Target, ribosomal RNA small subunit methyltransferase G (possibly one domain of it), from bacteria: MTDPLSNPLFQRYLELLLKWNKTYNLTSITEPQAIRRKHFEDSLAPLKCLPKPCRLLDVGCGAGFPGIPLKIARTDLEVVLLDSIRKKVAFCQSAIRELSLENIQAVQGRAEETKLAKDLGSFDVIITRATVSINQFLEIAQHFAKENSLAISMKGPNWRKEGHAHEIGFWGTPEIVEYQLGGENKNNALLIFKNKNSPL
Binder, the 84-residue minibinder that served as the first parent sequence: MKVIFKFGGEVILILPLGAFLDFVMFVMDEEEAGNEDAKEVNKSIKKFLDSDDEDEVDDDGNWILKVLDEDAFQKIIKKFLASQ

Predicted complex (target, then binder):
Amino acid sequence: MTDPLSNPLFQRYLELLLKWNKTYNLTSITEPQAIRRKHFEDSLAPLKCLPKPCRLLDVGCGAGFPGIPLKIARTDLEVVLLDSIRKKVAFCQSAIRELSLENIQAVQGRAEETKLAKDLGSFDVIITRATVSINQFLEIAQHFAKENSLAISMKGPNWRKEGHAHEIGFWGTPEIVEYQLGGENKNNALLIFKNKNSPL
Amino acid sequence: MKVIFKFGGEVILILPLGAFLDFVMFVMDEEEAGNEDAKEVNKSIKKFLDSDDEDEVDDDGNWILKVLDEDAFQKIIKKFLASQ
Repeated sequence: MTDPLSNPLFQRYLELLLKWNKTYNLTSITEPQAIRRKHFEDSLAPLKCLPKPCRLLDVGCGAGFPGIPLKIARTDLEVVLLDSIRKKVAFCQSAIRELSLENIQAVQGRAEETKLAKDLGSFDVIITRATVSINQFLEIAQHFAKENSLAISMKGPNWRKEGHAHEIGFWGTPEIVEYQLGGENKNNALLIFKNKNSPL
Repeated sequence: MKVIFKFGGEVILILPLGAFLDFVMFVMDEEEAGNEDAKEVNKSIKKFLDSDDEDEVDDDGNWILKVLDEDAFQKIIKKFLASQ
């Protein structure tokens, strides 16, 4: 089994991130091995949850997490990276170019604006690692969803203290998948929501 | 790429995304190397990247960068174009 993190594109992505971060403060984590663990490895946690084929929307993508690592690991994904902050989008556009990634785009926009969903269409997976509340995320995700879409909220170890959604609008009760990053003793979690009216 | 010189020493740089990213990478490299004109131009780039003004991207996807120091810009754009 080949480790997705061994793909040389991750080293190139790291170098680009560090270069931009010197000037533009894209992320608070600056130590290379911490970036690989806290950003790259963490971003790959939902990989086994993604259907094939898959059109994926990354809401609040920041410096491209989880969308760019997922794209590196699963080249067949069609990815849209969405963030309202220009410098995050500019960096993602640079990364797409420098890494020669195909079938991926970075879009500046406010995810809650319904005009944006008309422009971008619907997605098989809507995912976020951003700090937006679960309720706000699910409202956003509904605009981009189709009957069998997944909405995935990626959470840190304190996720139970944040509460978790019961059934909300379009979305049913989440499946919870816990995972550990290498060298860490606490569990992160994926909260995976499906259409409440969809057969399981 | 379009360059519009404004009264008062401002310069408006209009360029497609690819060219904009090449320019930004060049300016970052020059500032890292100690180029004071690049440092000055990069102040305008930082301001642009921190802005949410939708009028700074046109309908064709070109990025509309205002550079506040014409002299620094002219030195840097000359060096950038020579490097292409």

The enzyme methylates a base in the RNA of the small ribosomal subunit. Nothing here was measured at the bench; the structures and the outcomes were all computed, and whether any of these designs really binds is unknown.

The site on the target was built mainly from two helical stretches. The first ran from L16 to Y24 and offered a greasy, aromatic surface (L16, W20, Y24) edged with positive charge (K19, K22). The second ran from R86 to E98, with R86, K87 and R97 supplying more positive charge around the smaller or polar A90, Q93 and S94. N25, S84 and I85 lay in nearby loops, and Q108 in a strand.

The binder met this surface with two helices, a loop and a strand. In its helix 1, L17, L21, V24, M25 and M28 gave nonpolar contacts, while D22, D29 and E32 formed salt bridges with the target's R97, K19 and K22. In helix 2, I45, K46, F48 and L49 lay against the target and D50 paired with K87. Beyond it, E56 in a loop paired with R86, and W63 in a strand covered R86 and A90. Each mutant below was compared with the parent sequence of the moment, which was replaced only when a mutant was predicted to be better.

The first mutant carried L to Q at position 21, in the middle of helix 1. Against the target, it was predicted to perform worse than the parent sequence. L21 had nestled among the target's W20, Q93, S94 and R97. Q21 kept the last three neighbors and gained a hydrogen bond to the backbone of A90, but lost W20. Burying a polar amide where a hydrocarbon had been probably cost more than the new hydrogen bond returned.

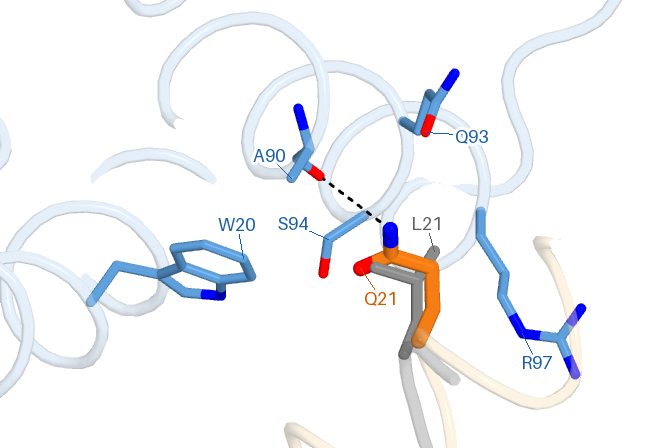
Close-up of L to Q at position 21, with the old side chain in gray, the new one in orange and the target's W20, A90, Q93, S94 and R97 in blue. Throughout, dashed lines are the polar contacts of just the one model drawn; the text follows the consensus of the predictions, so the two can differ.

Next came a double mutant: F to W at position 48, in helix 2, and E to H at position 56, in the loop. Its complex with the target was predicted to be less tightly bound than that of the parent sequence. W48 did what F48 had done, touching the target's R86 and hydrogen-bonding to it through the binder's backbone. H56 gave up the salt bridge with R86, though it still touched that residue and gained contact and a hydrogen bond with Q108. Losing a negative charge opposite R86 may explain the result, but the two substitutions were not separated.

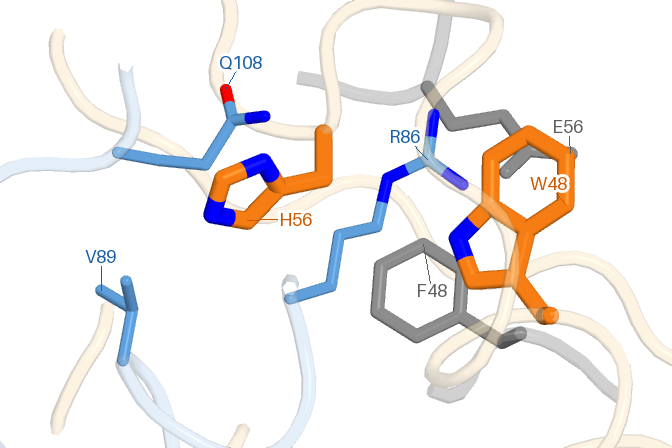
Close-up of F to W at position 48 and E to H at position 56, with the target's R86, V89 and Q108.

The third mutant had L to Q at position 49, near the end of helix 2. It was flagged as probably much looser than the parent sequence. L49 had sat against the target's Y24 and K87, with a backbone-to-backbone hydrogen bond to K87. For Q49 the model did not settle on a reliable placement, so no new contacts can be read. The likeliest reason is that a polar amide was a poor replacement for a nonpolar side chain in this spot.

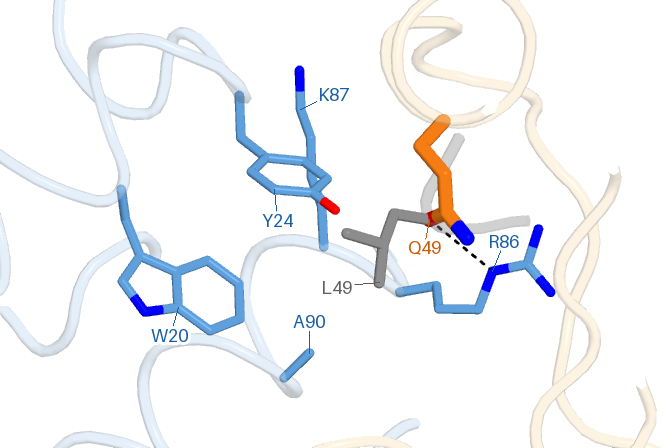
Close-up of L to Q at position 49, with the target's W20, Y24, R86, K87 and A90.

Then V was changed to Q at position 24, in helix 1. Modelled with the target, this mutant was seemingly a stronger binder than the parent sequence. V24 had rested on the target's W20 and Y24. Q24 stayed against W20 and formed a hydrogen bond to Y24, whose hydroxyl group makes it a partly polar neighbor; that extra bond plausibly accounts for the gain. Around it, L49 picked up W20, while L21 lost W20 and I45 lost its firm contact with Y24. The mutant became the new parent sequence, so Q24 was carried forward.

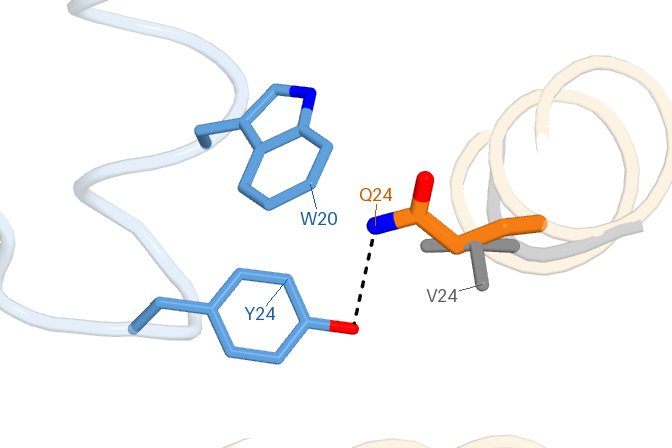
Close-up of V to Q at position 24, with the target's W20 and Y24.

On that background, a double mutant combined M to S at position 28, in helix 1, with W to D at position 63, in the strand. Against the target, it was predicted to perform much worse than the parent sequence. M28 had covered the target's K19 and W20, and W63 had covered R86 and A90. Neither replacement was placed reliably. Both substitutions removed a large nonpolar surface, which probably hurt, but how the damage was shared between them is unknown.

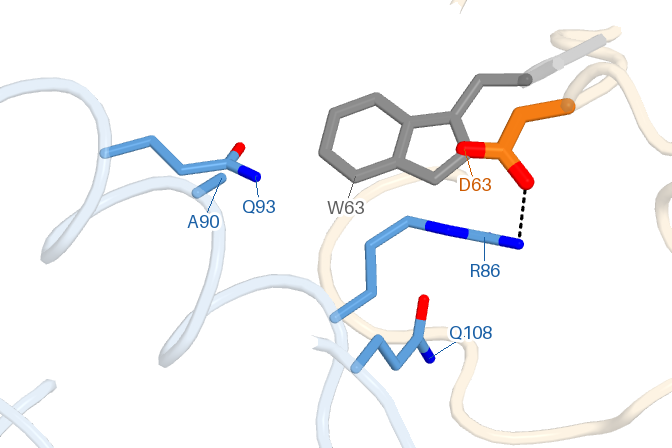
Close-up of W to D at position 63, with the target's R86, A90, Q93 and Q108.

The following mutant had K to I at position 46, in helix 2. Its complex with the target was predicted to be about as tight as that of the parent sequence, which therefore stayed as it was. K46 had lain along the target's T23 and Y24, and I46 touched the same two residues. K46 had made no salt bridge, so its charge was probably doing little there.

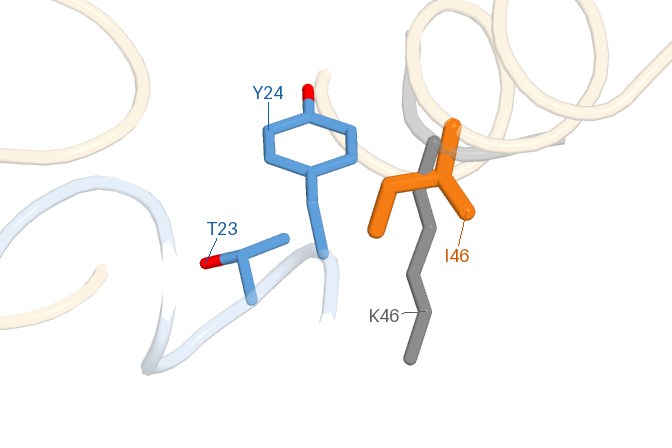
Close-up of K to I at position 46, with the target's T23 and Y24.

Another double mutant paired L to T at position 21 with E to P at position 56. It was flagged as probably much looser than the parent sequence. T21 still met the target's Q93 and S94, and reached A90, but lost R97. P56 made no steady contact, so the salt bridge with R86 was gone. Further off, L49 lost its backbone hydrogen bond with K87. P can form no salt bridge, a likely part of the loss, though the smaller side chain at 21 may have contributed too.

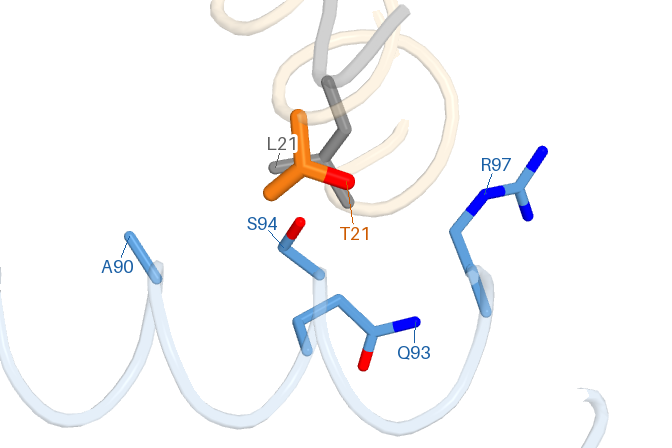
Close-up of L to T at position 21, with the target's A90, Q93, S94 and R97.

M to R at position 28 was then tried alone. Modelled with the target, this mutant was seemingly a much weaker binder than the parent sequence. M28 had covered the target's K19 and W20. R28 made a hydrogen bond to the backbone of K19 but no longer lay on W20, and the neighboring salt bridge between D29 and K19 disappeared. Placing a positive charge beside the target's own lysine was probably unfavorable.

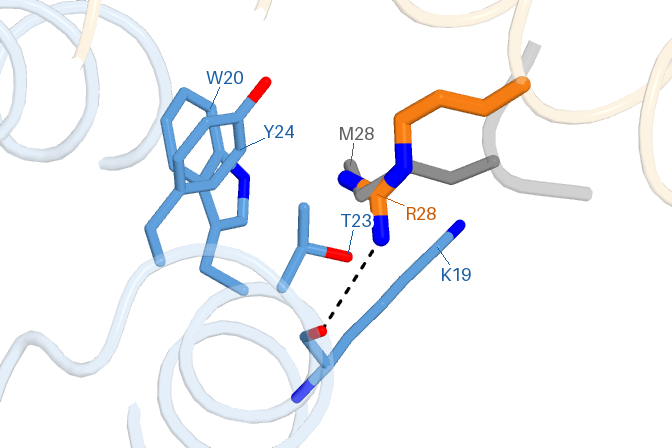
Close-up of M to R at position 28, with the target's K19, W20, T23 and Y24.

The same M to R at position 28 was next combined with D to E at position 50, at the end of helix 2. Against the target, the double mutant was predicted to perform much worse than the parent sequence. This time R28 did lie against W20, but it still lost K19. E50 touched Y24 instead of keeping D50's salt bridge with K87. Since R28 alone had already been predicted to be very damaging, this result says little about E50.

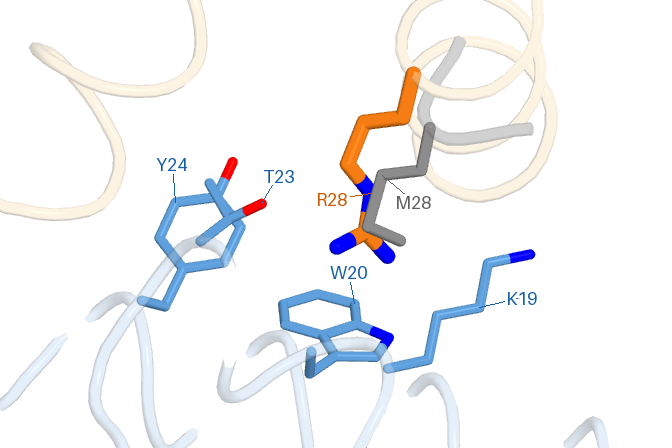
Close-up of M to R at position 28, from the mutant that also carried D to E at position 50, with the target's K19, W20, T23 and Y24.

One turn back along helix 1, M was changed to Q at position 25. The complex of this mutant with the target was predicted to be less tightly bound than that of the parent sequence. M25 had touched the target's L16 and K19; Q25 kept K19 but lost L16. Nearby, M28 also lost K19 and L49 lost W20. A polar amide is presumably a poorer partner for the nonpolar L16 than methionine is.

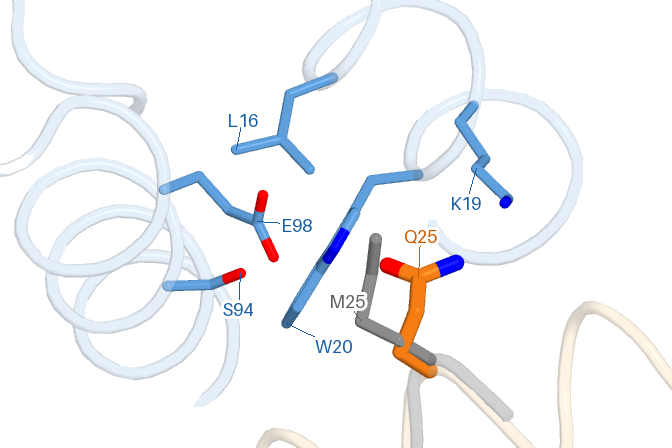
Close-up of M to Q at position 25, with the target's L16, K19, W20, S94 and E98.

Position 24 was revisited with Q to S. This mutant was flagged as probably looser than the parent sequence. Q24 had lain on the target's W20 and hydrogen-bonded to Y24; S24 lost both interactions and kept only a marginal contact with Y24. L21 and M25 moved onto W20, which evidently did not make up the difference. Serine was probably just too short for the job.

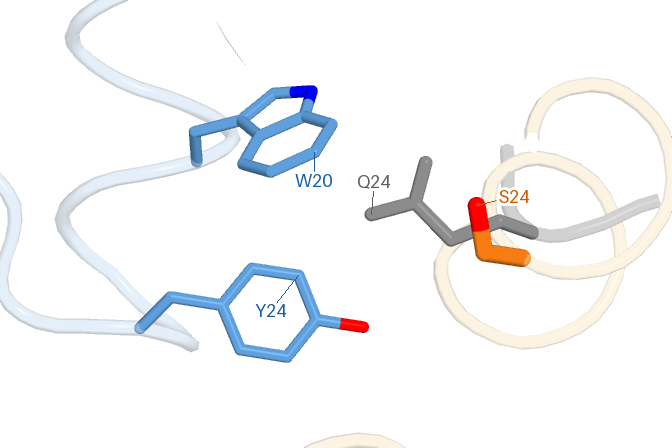
Close-up of Q to S at position 24, with the target's W20 and Y24.

A further double mutant joined I to V at position 45, in helix 2, with E to R at position 56. Modelled with the target, it was seemingly a much weaker binder than the parent sequence. I45 had only grazed Y24, while E56 held its salt bridge with R86. Neither new side chain was placed reliably. Facing R86 with another arginine would be expected to cause repulsion, which makes R56 the likelier culprit, although the pair was never split.

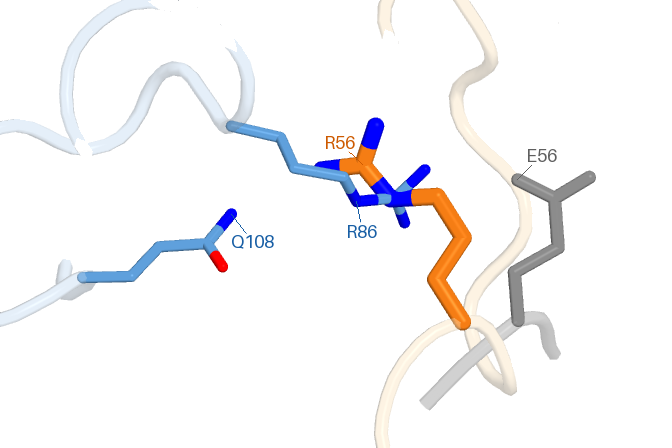
Close-up of E to R at position 56, laid onto the pose of the earlier design, with the target's R86 and Q108.

Two conservative substitutions followed together: K to R at position 46 and E to D at position 56. Against the target, this mutant was predicted to perform worse than the parent sequence. Yet R46 touched the same T23 and Y24 as K46 had, and D56 preserved the salt bridge with R86. The contacts do not explain the drop, and neither substitution can be blamed.

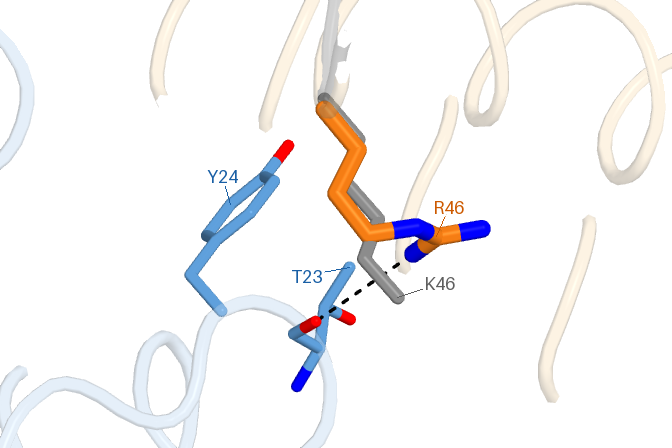
Close-up of K to R at position 46, with the target's T23 and Y24.

At the start of the helix 1 contact surface, L was changed to N at position 17. The complex of this mutant with the target was predicted to be less tightly bound than that of the parent sequence. L17 had rested against the target's Q93, which N17 only just reached. M28 also lost K19, and L49 lost W20. The shorter, polar side chain probably offered too little nonpolar surface.

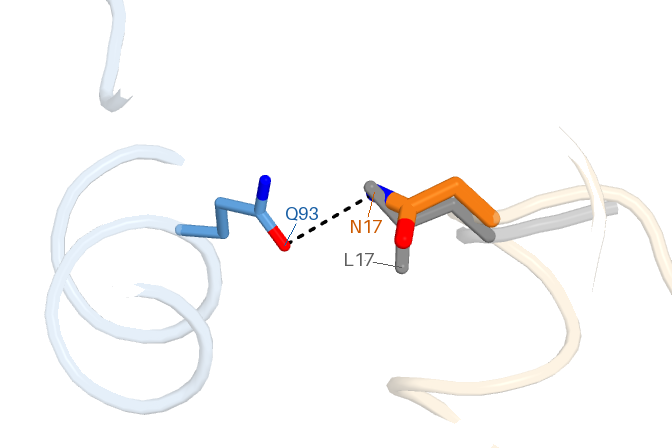
Close-up of L to N at position 17, with the target's Q93.

The next double mutant changed Q to V at position 24 and D to W at position 50. It was flagged as probably tighter than the parent sequence, and it took over that role. V24, the original residue, still lay on W20 but gave up the hydrogen bond to Y24. W50 lost D50's salt bridge with K87, yet spread over Y24, N25 and K87, and D52 gained a hydrogen bond to the backbone of R86. With D50 in place, V24 had been predicted to be weaker than Q24, so the gain probably came from the broad aromatic surface of W50.

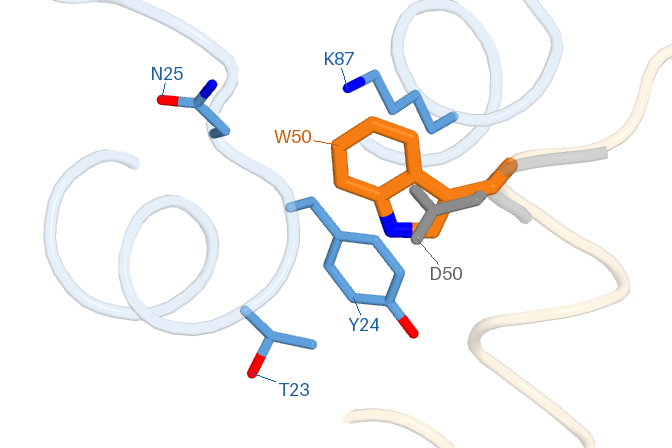
Close-up of D to W at position 50, with the target's T23, Y24, N25 and K87.

That mutant was the best of the series by prediction: MKVIFKFGGEVILILPLGAFLDFVMFVMDEEEAGNEDAKEVNKSIKKFLWSDDEDEVDDDGNWILKVLDEDAFQKIIKKFLASQ

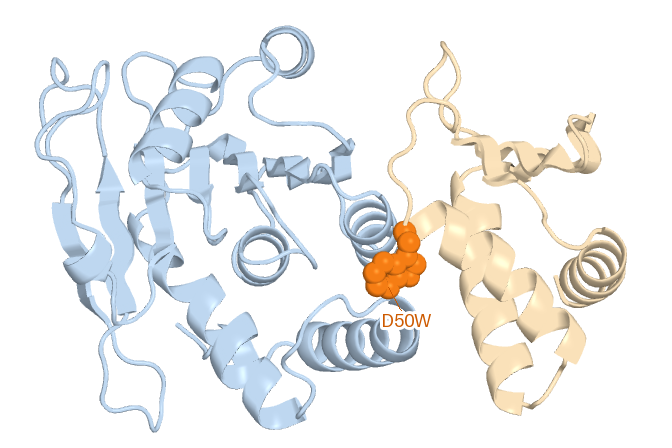
The whole complex, with the target in pale blue, the binder in pale orange and the side chain that differs from the starting design, W50, as orange spheres.

Because V24 had been restored, this design differed from the first parent sequence only by D to W at position 50, and it was predicted to be far better. That comparison isolates W50 as the source of the overall gain.

Taken together, the predictions favor a binder whose helix 1 keeps a nonpolar face toward the target's first helical stretch and the neighboring Q93 and S94. L17, L21, M25 and M28 carried that face, and every polar or charged replacement tried there came out worse, though two of those tests included a second substitution that could have contributed. M28 wants length without charge: arginine was predicted to do great harm by itself. Position 24 needs enough side chain to cover W20. Q was favored over V while D50 was present, S was too small, and Q24 with W50 was never tried.

In helix 2, L49 should stay nonpolar, and position 50 favors a large aromatic side chain that can lie across Y24, N25 and K87, even at the price of a salt bridge. Position 46 tolerated isoleucine as well as lysine.

Around R86, the predictions favor keeping E56. Every mutant that replaced it was predicted to be worse, but always alongside another substitution, so the lesson is a cautious one. W63 likewise seems worth keeping, on the evidence of a single double mutant. The things to avoid are positive charge beside K19 and, probably, R86, and polar or shortened side chains where helix 1 and L49 cover the target's nonpolar surface. A new hydrogen bond did not reliably repay lost nonpolar contact: it went with a gain at Q24, but not at Q21 or R28.